Mutations in a minibinder designed against a bacterial racemase

The starting design is a 68-residue minibinder that lays the strands of its sheet against helices and loops of a bacterial racemase. All structures and binding outcomes described here come from computation, not from experiment.

Target sequence: MATIGLIGGMSWESTAVYYRLLNEGVRTRRGGLHSADVLMHSVDFSPIAEMQAAGDWAAAGAAMANSARRLESGGASCIVLATNTMHKLADHITQATNLPFLHLADVTAKAIRKTQSRRPLLLATRFTMEQRFYRDRLAAFGVDALVPDETERPDVHRIIYEELCHGRIDAASEARYLEIVDRAIREDGADGVILGCTEITLLLSQSDFEIPVFDTTALHVEAALDFAADMAEQVAA

Starting design: DDDAEALAEIYAEETGVEVVEVFARPDDDDDDPAWLLLRTRDPDTGRERWEVVYLPDRLRRRYRRRRR

Predicted complex (target, then binder):
Amino acid sequence: MATIGLIGGMSWESTAVYYRLLNEGVRTRRGGLHSADVLMHSVDFSPIAEMQAAGDWAAAGAAMANSARRLESGGASCIVLATNTMHKLADHITQATNLPFLHLADVTAKAIRKTQSRRPLLLATRFTMEQRFYRDRLAAFGVDALVPDETERPDVHRIIYEELCHGRIDAASEARYLEIVDRAIREDGADGVILGCTEITLLLSQSDFEIPVFDTTALHVEAALDFAADMAEQVAA
Amino acid sequence: DDDAEALAEIYAEETGVEVVEVFARPDDDDDDPAWLLLRTRDPDTGRERWEVVYLPDRLRRRYRRRRR
């Protein structure tokens, strides 16, 4: 299997999940002591977070481009960006290298298209839920993603950053997420749930719902493994 | 694969890139490929790169109309 180039560190906890799932996925596919061939650039998150807060997307994009170039120089066969939020800067990555970029929103949309869901509720950071880059990309596949209403989005975001990122699981917060999803089903016609942040899987899973749940991290990892197994030889040749 | 090449031509028309090579990943659940791996060339700079293209509904509908 070919080398997967992974841009991570935003956060390192989410990147660790990508790394674990890549290795577990290879073990499931190939058995024995097989593991993923991964080249990783895990950035220091603090400067990236400062760029985000200042709205300095040129600097953030340049950092992503630099990571992508390093991975190409190191012999990676593809680029995987281990965060939903930074996919806003995908063009900086694709312009910086000749390697294929496995875009999370495209991967997710294709998986949704294989189900009956067409109006899934997106649960993510406030940035991802409120910006058009992610939802517009899903719409190109006929997926009309919903977001929680403006009174609900701050709660979704706060629970991620103030609780889940620290490993804290609070029953009241779980109940709040379930209430938000239930309202979206009843009032907005939600027919699926997109877990658009790795940390949300600490509270929610498919077992909580009769409608489909789309774990974007798991879907992204699976697409990367498919690429490394089936298509990376074309890039190397 | 004739289907993959026809989809790649439609992609080139929509985006303005040149397509140099095309490969398709099969989809067990769909006659259309799961995605295309394209070697593309930027007409302004001549730069070649690899793109993974998940086929949006618009491109698939154009392909099906063109085949008629």

On the binder's first strand, Phe23 rests against target Gln234 and Arg25 forms salt bridges with target Asp226 and Asp230, while Asp27 in the next loop pairs with target Lys114. Trp35 and Leu37 on the second strand cover target Phe227 and Met231. The third strand, from Arg47 to Val52, follows the target loop around Asn98 and Pro100. Beyond it, binder Tyr54, Pro56 and Asp57 approach target Phe141 and its surroundings. Each candidate is compared with the parent sequence, meaning the best design up to that point.

1. Alanine 24, on the binder's first strand, is mutated to aspartate. The alanine only grazes target Met231. Predicted affinity is much lower, and the parent sequence is kept. The candidate cannot be placed reliably on the target, so its contacts are unknown. Aspartate is generally a poor strand former, and its charge may be unwelcome near a methionine.

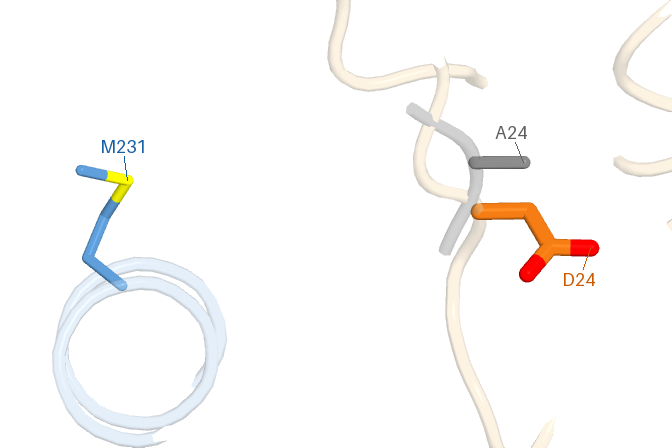
Alanine 24 to aspartate is shown beside target Met231, with the old side chain in gray, the new one in orange and the target in blue. Only one of the repeated predictions is pictured each time, with dashes for its possible hydrogen bonds; the text counts only contacts that most of the models share.

2. Two mutations are made on the second strand, alanine 34 to glutamate and tryptophan 35 to methionine. The alanine brushes target Lys110, and the tryptophan lies against target Phe227 and Met231. The pair is predicted to weaken binding greatly and is dropped. No dependable model of the complex emerges, and this candidate alone cannot show which mutation is responsible.

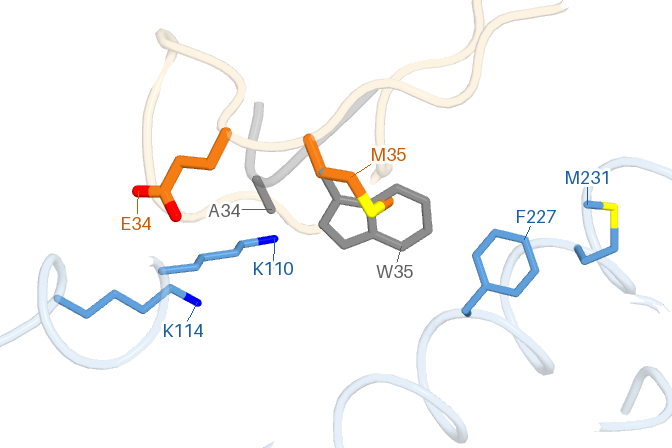
Alanine 34 to glutamate and tryptophan 35 to methionine are shown with target Lys110, Lys114, Phe227 and Met231.

3. On the third strand, the mutation is arginine 47 to methionine. The arginine hydrogen bonds to target Asn98 and to the backbone of target Gln95 and Thr97. Predicted affinity decreases, so Arg47 stays. The candidate's position on the target is uncertain. Methionine is similarly long but has no side-chain hydrogen-bond donor, so it probably cannot hold the backbone carbonyls where this target helix ends.

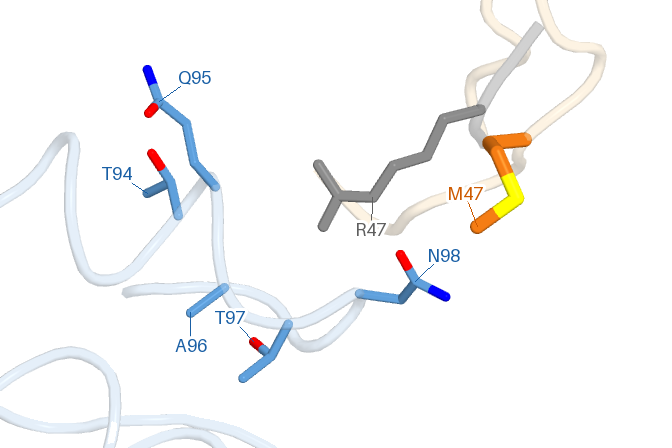
Arginine 47 to methionine is shown with the target segment from Thr94 to Asn98.

4. This candidate changes arginine 25 to isoleucine on the first strand, where the arginine lies along target Asp226 and forms salt bridges with it and Asp230. The mutation is expected to hurt binding badly and is not retained. There is no trustworthy arrangement to inspect, but a short hydrocarbon side chain cannot pair with carboxylates, and losing that charge complement is the likely cause.

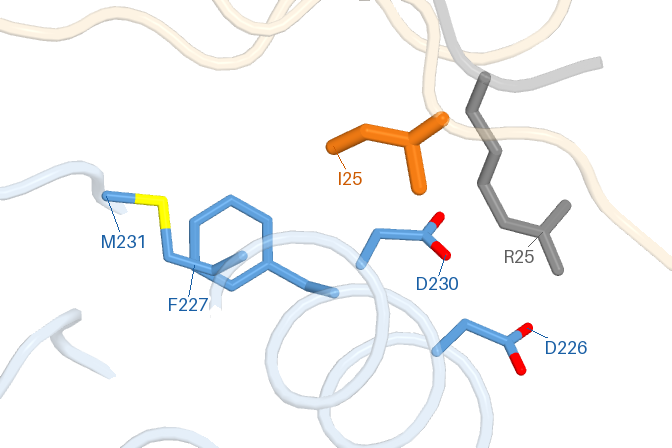
Arginine 25 to isoleucine is shown with target Asp226, Phe227, Asp230 and Met231.

5. Valine 20, a first-strand residue with no consistent target contact, is mutated to leucine. Predicted affinity is much higher, and the candidate becomes the parent sequence. Leu20 makes no consistent contact either. Elsewhere, binder Asp29 gains a salt bridge with target Lys114, and binder Pro56 meets target Phe141. The effect appears indirect, perhaps arising from altered packing within the binder that adjusts how it sits.

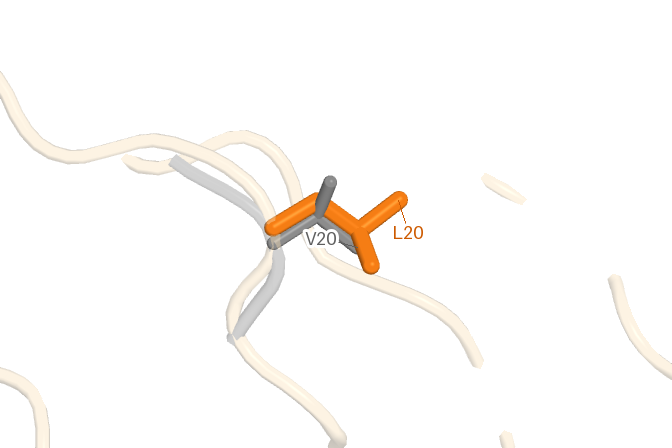
Valine 20 to leucine is shown, with no target residue near enough to be drawn.

6. The next mutation is tryptophan 35 to tyrosine, at the second-strand position covering target Phe227 and Met231. It is predicted to strengthen binding and joins Leu20 in the parent sequence. Tyr35 keeps the Phe227 contact and hydrogen bonds to target Asp230. Binder Leu55 and Arg60 gain contacts with target Arg113, while the Asp29 salt bridge disappears and binder Phe23 and Trp50 leave target Met231 and Gln234, respectively. A smaller ring with a polar tip may fit better where this hydrophobic patch borders acidic residues.

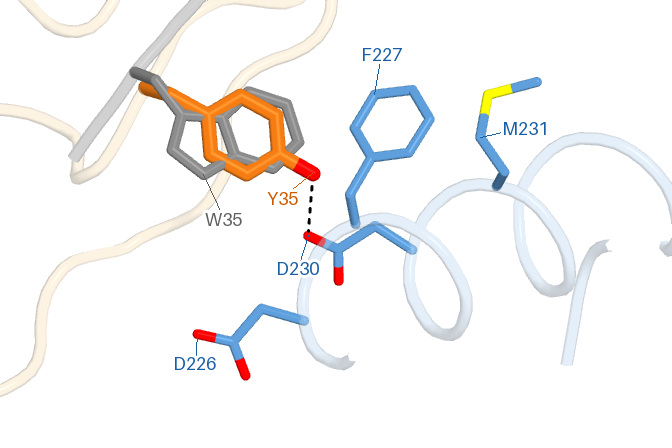
Tryptophan 35 to tyrosine is shown with target Asp226, Phe227, Asp230 and Met231.

7. On the third strand, tryptophan 50 is mutated to tyrosine. In the current parent sequence, the tryptophan rests on target Pro100 and shares a backbone hydrogen bond with target Asn98. Predicted affinity is essentially unchanged, and Trp50 remains. Tyr50 preserves both interactions, and binder Phe23 picks up target Asp230. Either ring seems adequate for covering the proline, and the backbone bond needs no particular side chain.

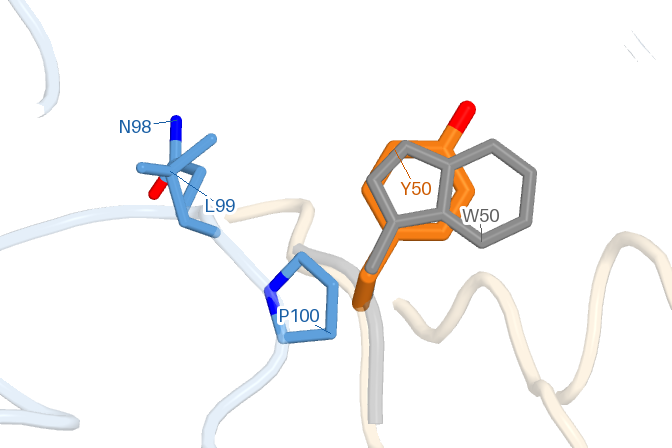
Tryptophan 50 to tyrosine is shown with target Asn98, Leu99 and Pro100.

8. Alanine 34 to glutamate is now tested alone, replacing a side chain that just reaches target Lys110. Predicted affinity decreases sharply, and the mutation is discarded. Glu34 lies against Lys110 and forms a salt bridge with target Lys114. Binder Tyr54 also reaches Lys110, but the Leu55 backbone loses its hydrogen bond to target Arg113. These contacts do not readily explain so large a loss, though another acid may be unfavorable beside the binder's aspartate-rich loop. This mutation could be enough to account for candidate 2, leaving the effect of Met35 unresolved.

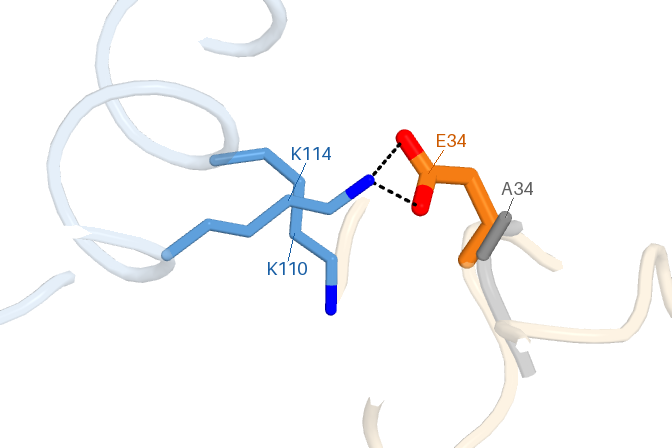
Alanine 34 to glutamate is shown with target Lys110 and Lys114.

9. In the loop after the third strand, the mutation is tyrosine 54 to tryptophan. The tyrosine nestles against target Asp106, Val107 and Phe141. The change is expected to hurt binding, so the parent sequence stands. Trp54 keeps those neighbors and adds target Lys110 and Ala223. Touching more of the target evidently need not improve the fit, and the larger ring may crowd this site.

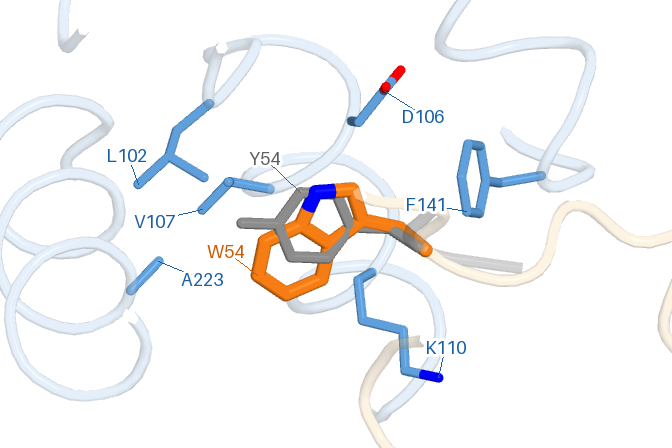
Tyrosine 54 to tryptophan is shown with target Leu102, Asp106, Val107, Lys110, Phe141 and Ala223.

10. Arginine 60, in the binder's second helix, is mutated to glutamate. The arginine lies against target Arg113, bringing like charges together. Predicted affinity is far lower, and the candidate is set aside. Glu60 forms a salt bridge with target Lys110 rather than Arg113, while at the other end of the interface binder Arg47 loses its contacts with target Thr94 and Gln95. The binder may shift in a way that costs more than the new charge pair provides.

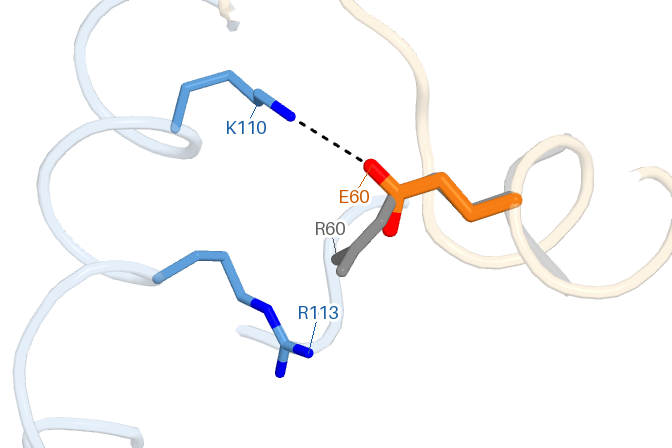
Arginine 60 to glutamate is shown with target Lys110 and Arg113.

11. This candidate combines valine 52 to isoleucine with arginine 60 to methionine. The valine, on the third strand, contacts target Leu102 and Phe227, and the arginine lies beside target Arg113. Predicted affinity increases, and both mutations enter the parent sequence. Ile52 extends to target Pro100, whereas Met60 has no lasting target contact. Binder Arg25, Tyr35 and Leu37 all gain target Met231, although Tyr35 gives up Phe227 and Asp230 and Leu55 loses its bond to Arg113. Fuller hydrophobic packing and relief of charge repulsion are both plausible, but neither mutation can be credited separately.

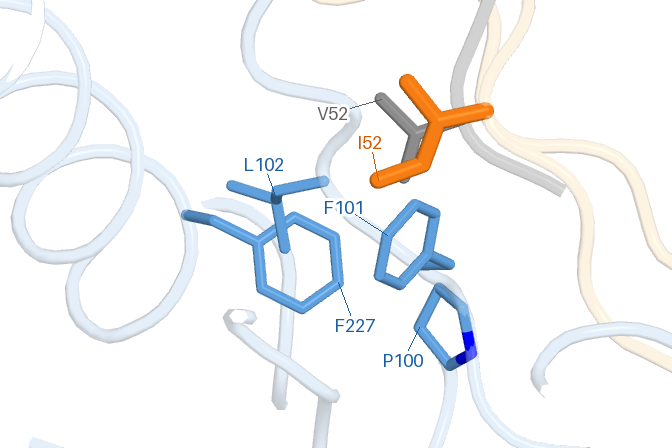
Valine 52 to isoleucine is shown with target Pro100, Phe101, Leu102 and Phe227.

12. Proline 33 to glycine is paired with alanine 34 to glutamate, where a loop enters the second strand. Both original residues lightly touch target Lys110. Together the mutations are predicted to weaken binding severely, and neither is kept. The Gly33 backbone hydrogen bonds to Lys110, and Glu34 again pairs with target Lys114, but binder Arg25, Tyr35 and Leu37 all lose target Met231. Given candidate 8, glutamate is the likelier cause, and the added flexibility of glycine does not rescue it.

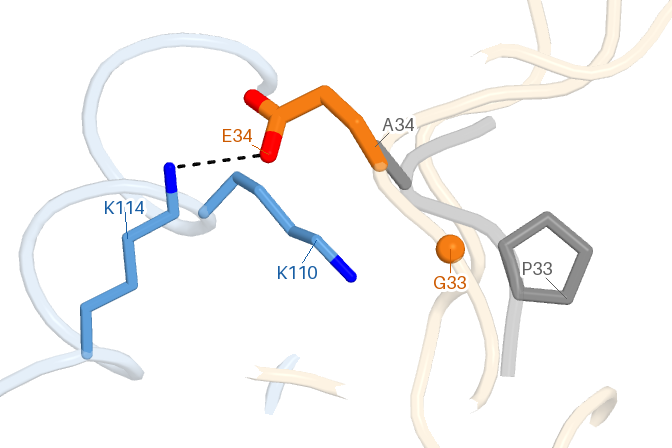
Proline 33 to glycine and alanine 34 to glutamate are shown with target Lys110 and Lys114.

13. The mutation tyrosine 35 to tryptophan restores the starting residue at a position now resting on target Met231. Predicted affinity is lower, and Tyr35 is retained. Trp35 touches both Phe227 and Met231, but binder Arg25 and Leu37 lose Met231. Tyrosine is favored here even without its Asp230 hydrogen bond, suggesting that the smaller ring helps by leaving room for its neighbors.

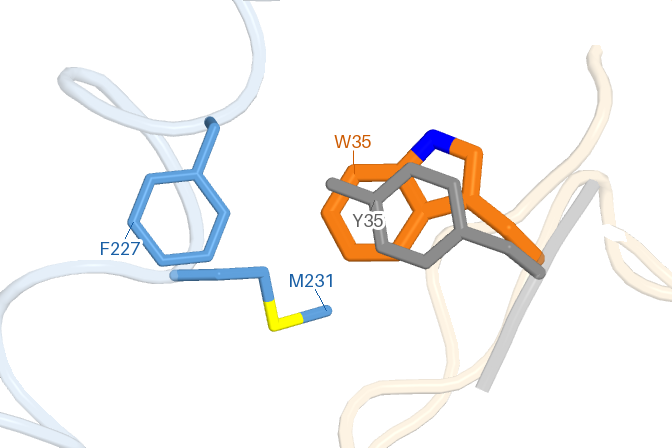
Tyrosine 35 to tryptophan is shown with target Phe227 and Met231.

14. Here tryptophan 50 to tyrosine accompanies methionine 60 to arginine. In this parent sequence Trp50 reaches target Gln234 and Val235 as well as Asn98 and Pro100, while Met60 has no regular partner on the target. The combination is expected to hurt binding and is not adopted. Tyr50 holds only Asn98 and Pro100, Arg60 returns to the like-charged target Arg113, and binder Arg25 and Tyr35 lose target Met231. Either mutation could contribute.

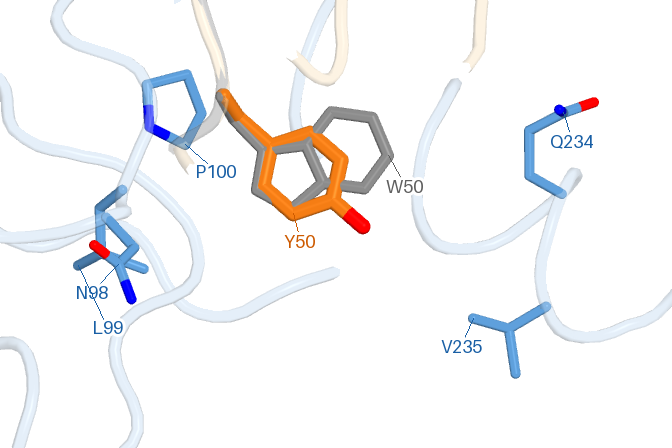
Tryptophan 50 to tyrosine is shown with target Asn98, Leu99, Pro100, Gln234 and Val235.

15. Tryptophan 50 to tyrosine is made alone in the same parent sequence, where the tryptophan spans target Asn98, Pro100, Gln234 and Val235. Predicted affinity decreases, so tryptophan stays. Tyr50 misses Gln234 and Val235, and binder Arg25, Tyr35 and Leu37 lose target Met231. The same mutation is neutral in candidate 7, whose parent lacks the Trp50 contacts with Gln234 and Val235, so the larger ring seems to matter when it bridges to the target's last helix. Arg60 is not needed to explain the loss in candidate 14.

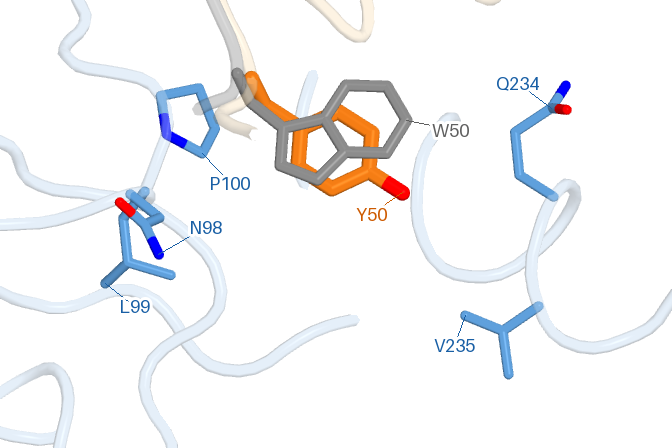
Tryptophan 50 to tyrosine is shown beside target Asn98, Leu99, Pro100, Gln234 and Val235.

16. Tyrosine 54, the loop residue seated among target Asp106, Val107, Lys110 and Phe141, is mutated to glycine. Predicted affinity is much lower, and the parent sequence is unchanged. Gly54 makes only glancing contact with Lys110 and Phe141, and binder Arg25 and Tyr35 lose target Met231. Removing the ring probably leaves the site unfilled and loosens the loop. Taken with candidate 9, this suggests a site suited to the size of tyrosine.

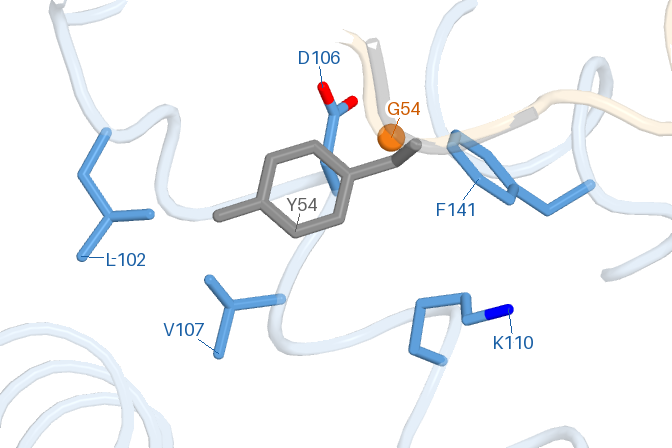
Tyrosine 54 to glycine is shown with target Leu102, Asp106, Val107, Lys110 and Phe141.

The best design is candidate 11, which carries valine 20 to leucine, tryptophan 35 to tyrosine, valine 52 to isoleucine and arginine 60 to methionine. Its predicted affinity is much higher than that of the starting design, and its interface is modelled with confidence.

Final design: DDDAEALAEIYAEETGVEVLEVFARPDDDDDDPAYLLLRTRDPDTGRERWEIVYLPDRLMRRYRRRRR

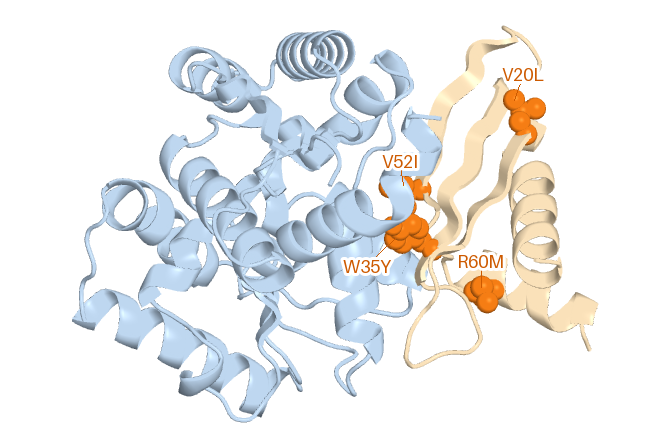
The final complex is shown with the target in pale blue, the binder in pale orange and the side chains that differ from the start as orange spheres.

Against this target, the predictions favor a hydrophobic center with well-matched rings. Binder Tyr35, Leu37 and Ile52 together cover target Pro100, Leu102, Phe227 and Met231. Tyrosine is preferred to tryptophan at position 35 and at position 54, beside target Val107 and Phe141, whereas position 50 favors tryptophan when it can reach target Gln234 and Val235. Around this center, the predictions favor Arg25 facing target Asp226 and Asp230, and Arg47 bonding to the target backbone from Thr94 to Thr97. Leucine is favored at position 20 despite lying outside the interface, and neutral Met60 is supported only in combination with Ile52. The changes to avoid are nonpolar replacements for Arg25 or Arg47, loss of the ring at position 54, and acids at positions 24, 34 and 60, even where they offer a salt bridge to a target lysine.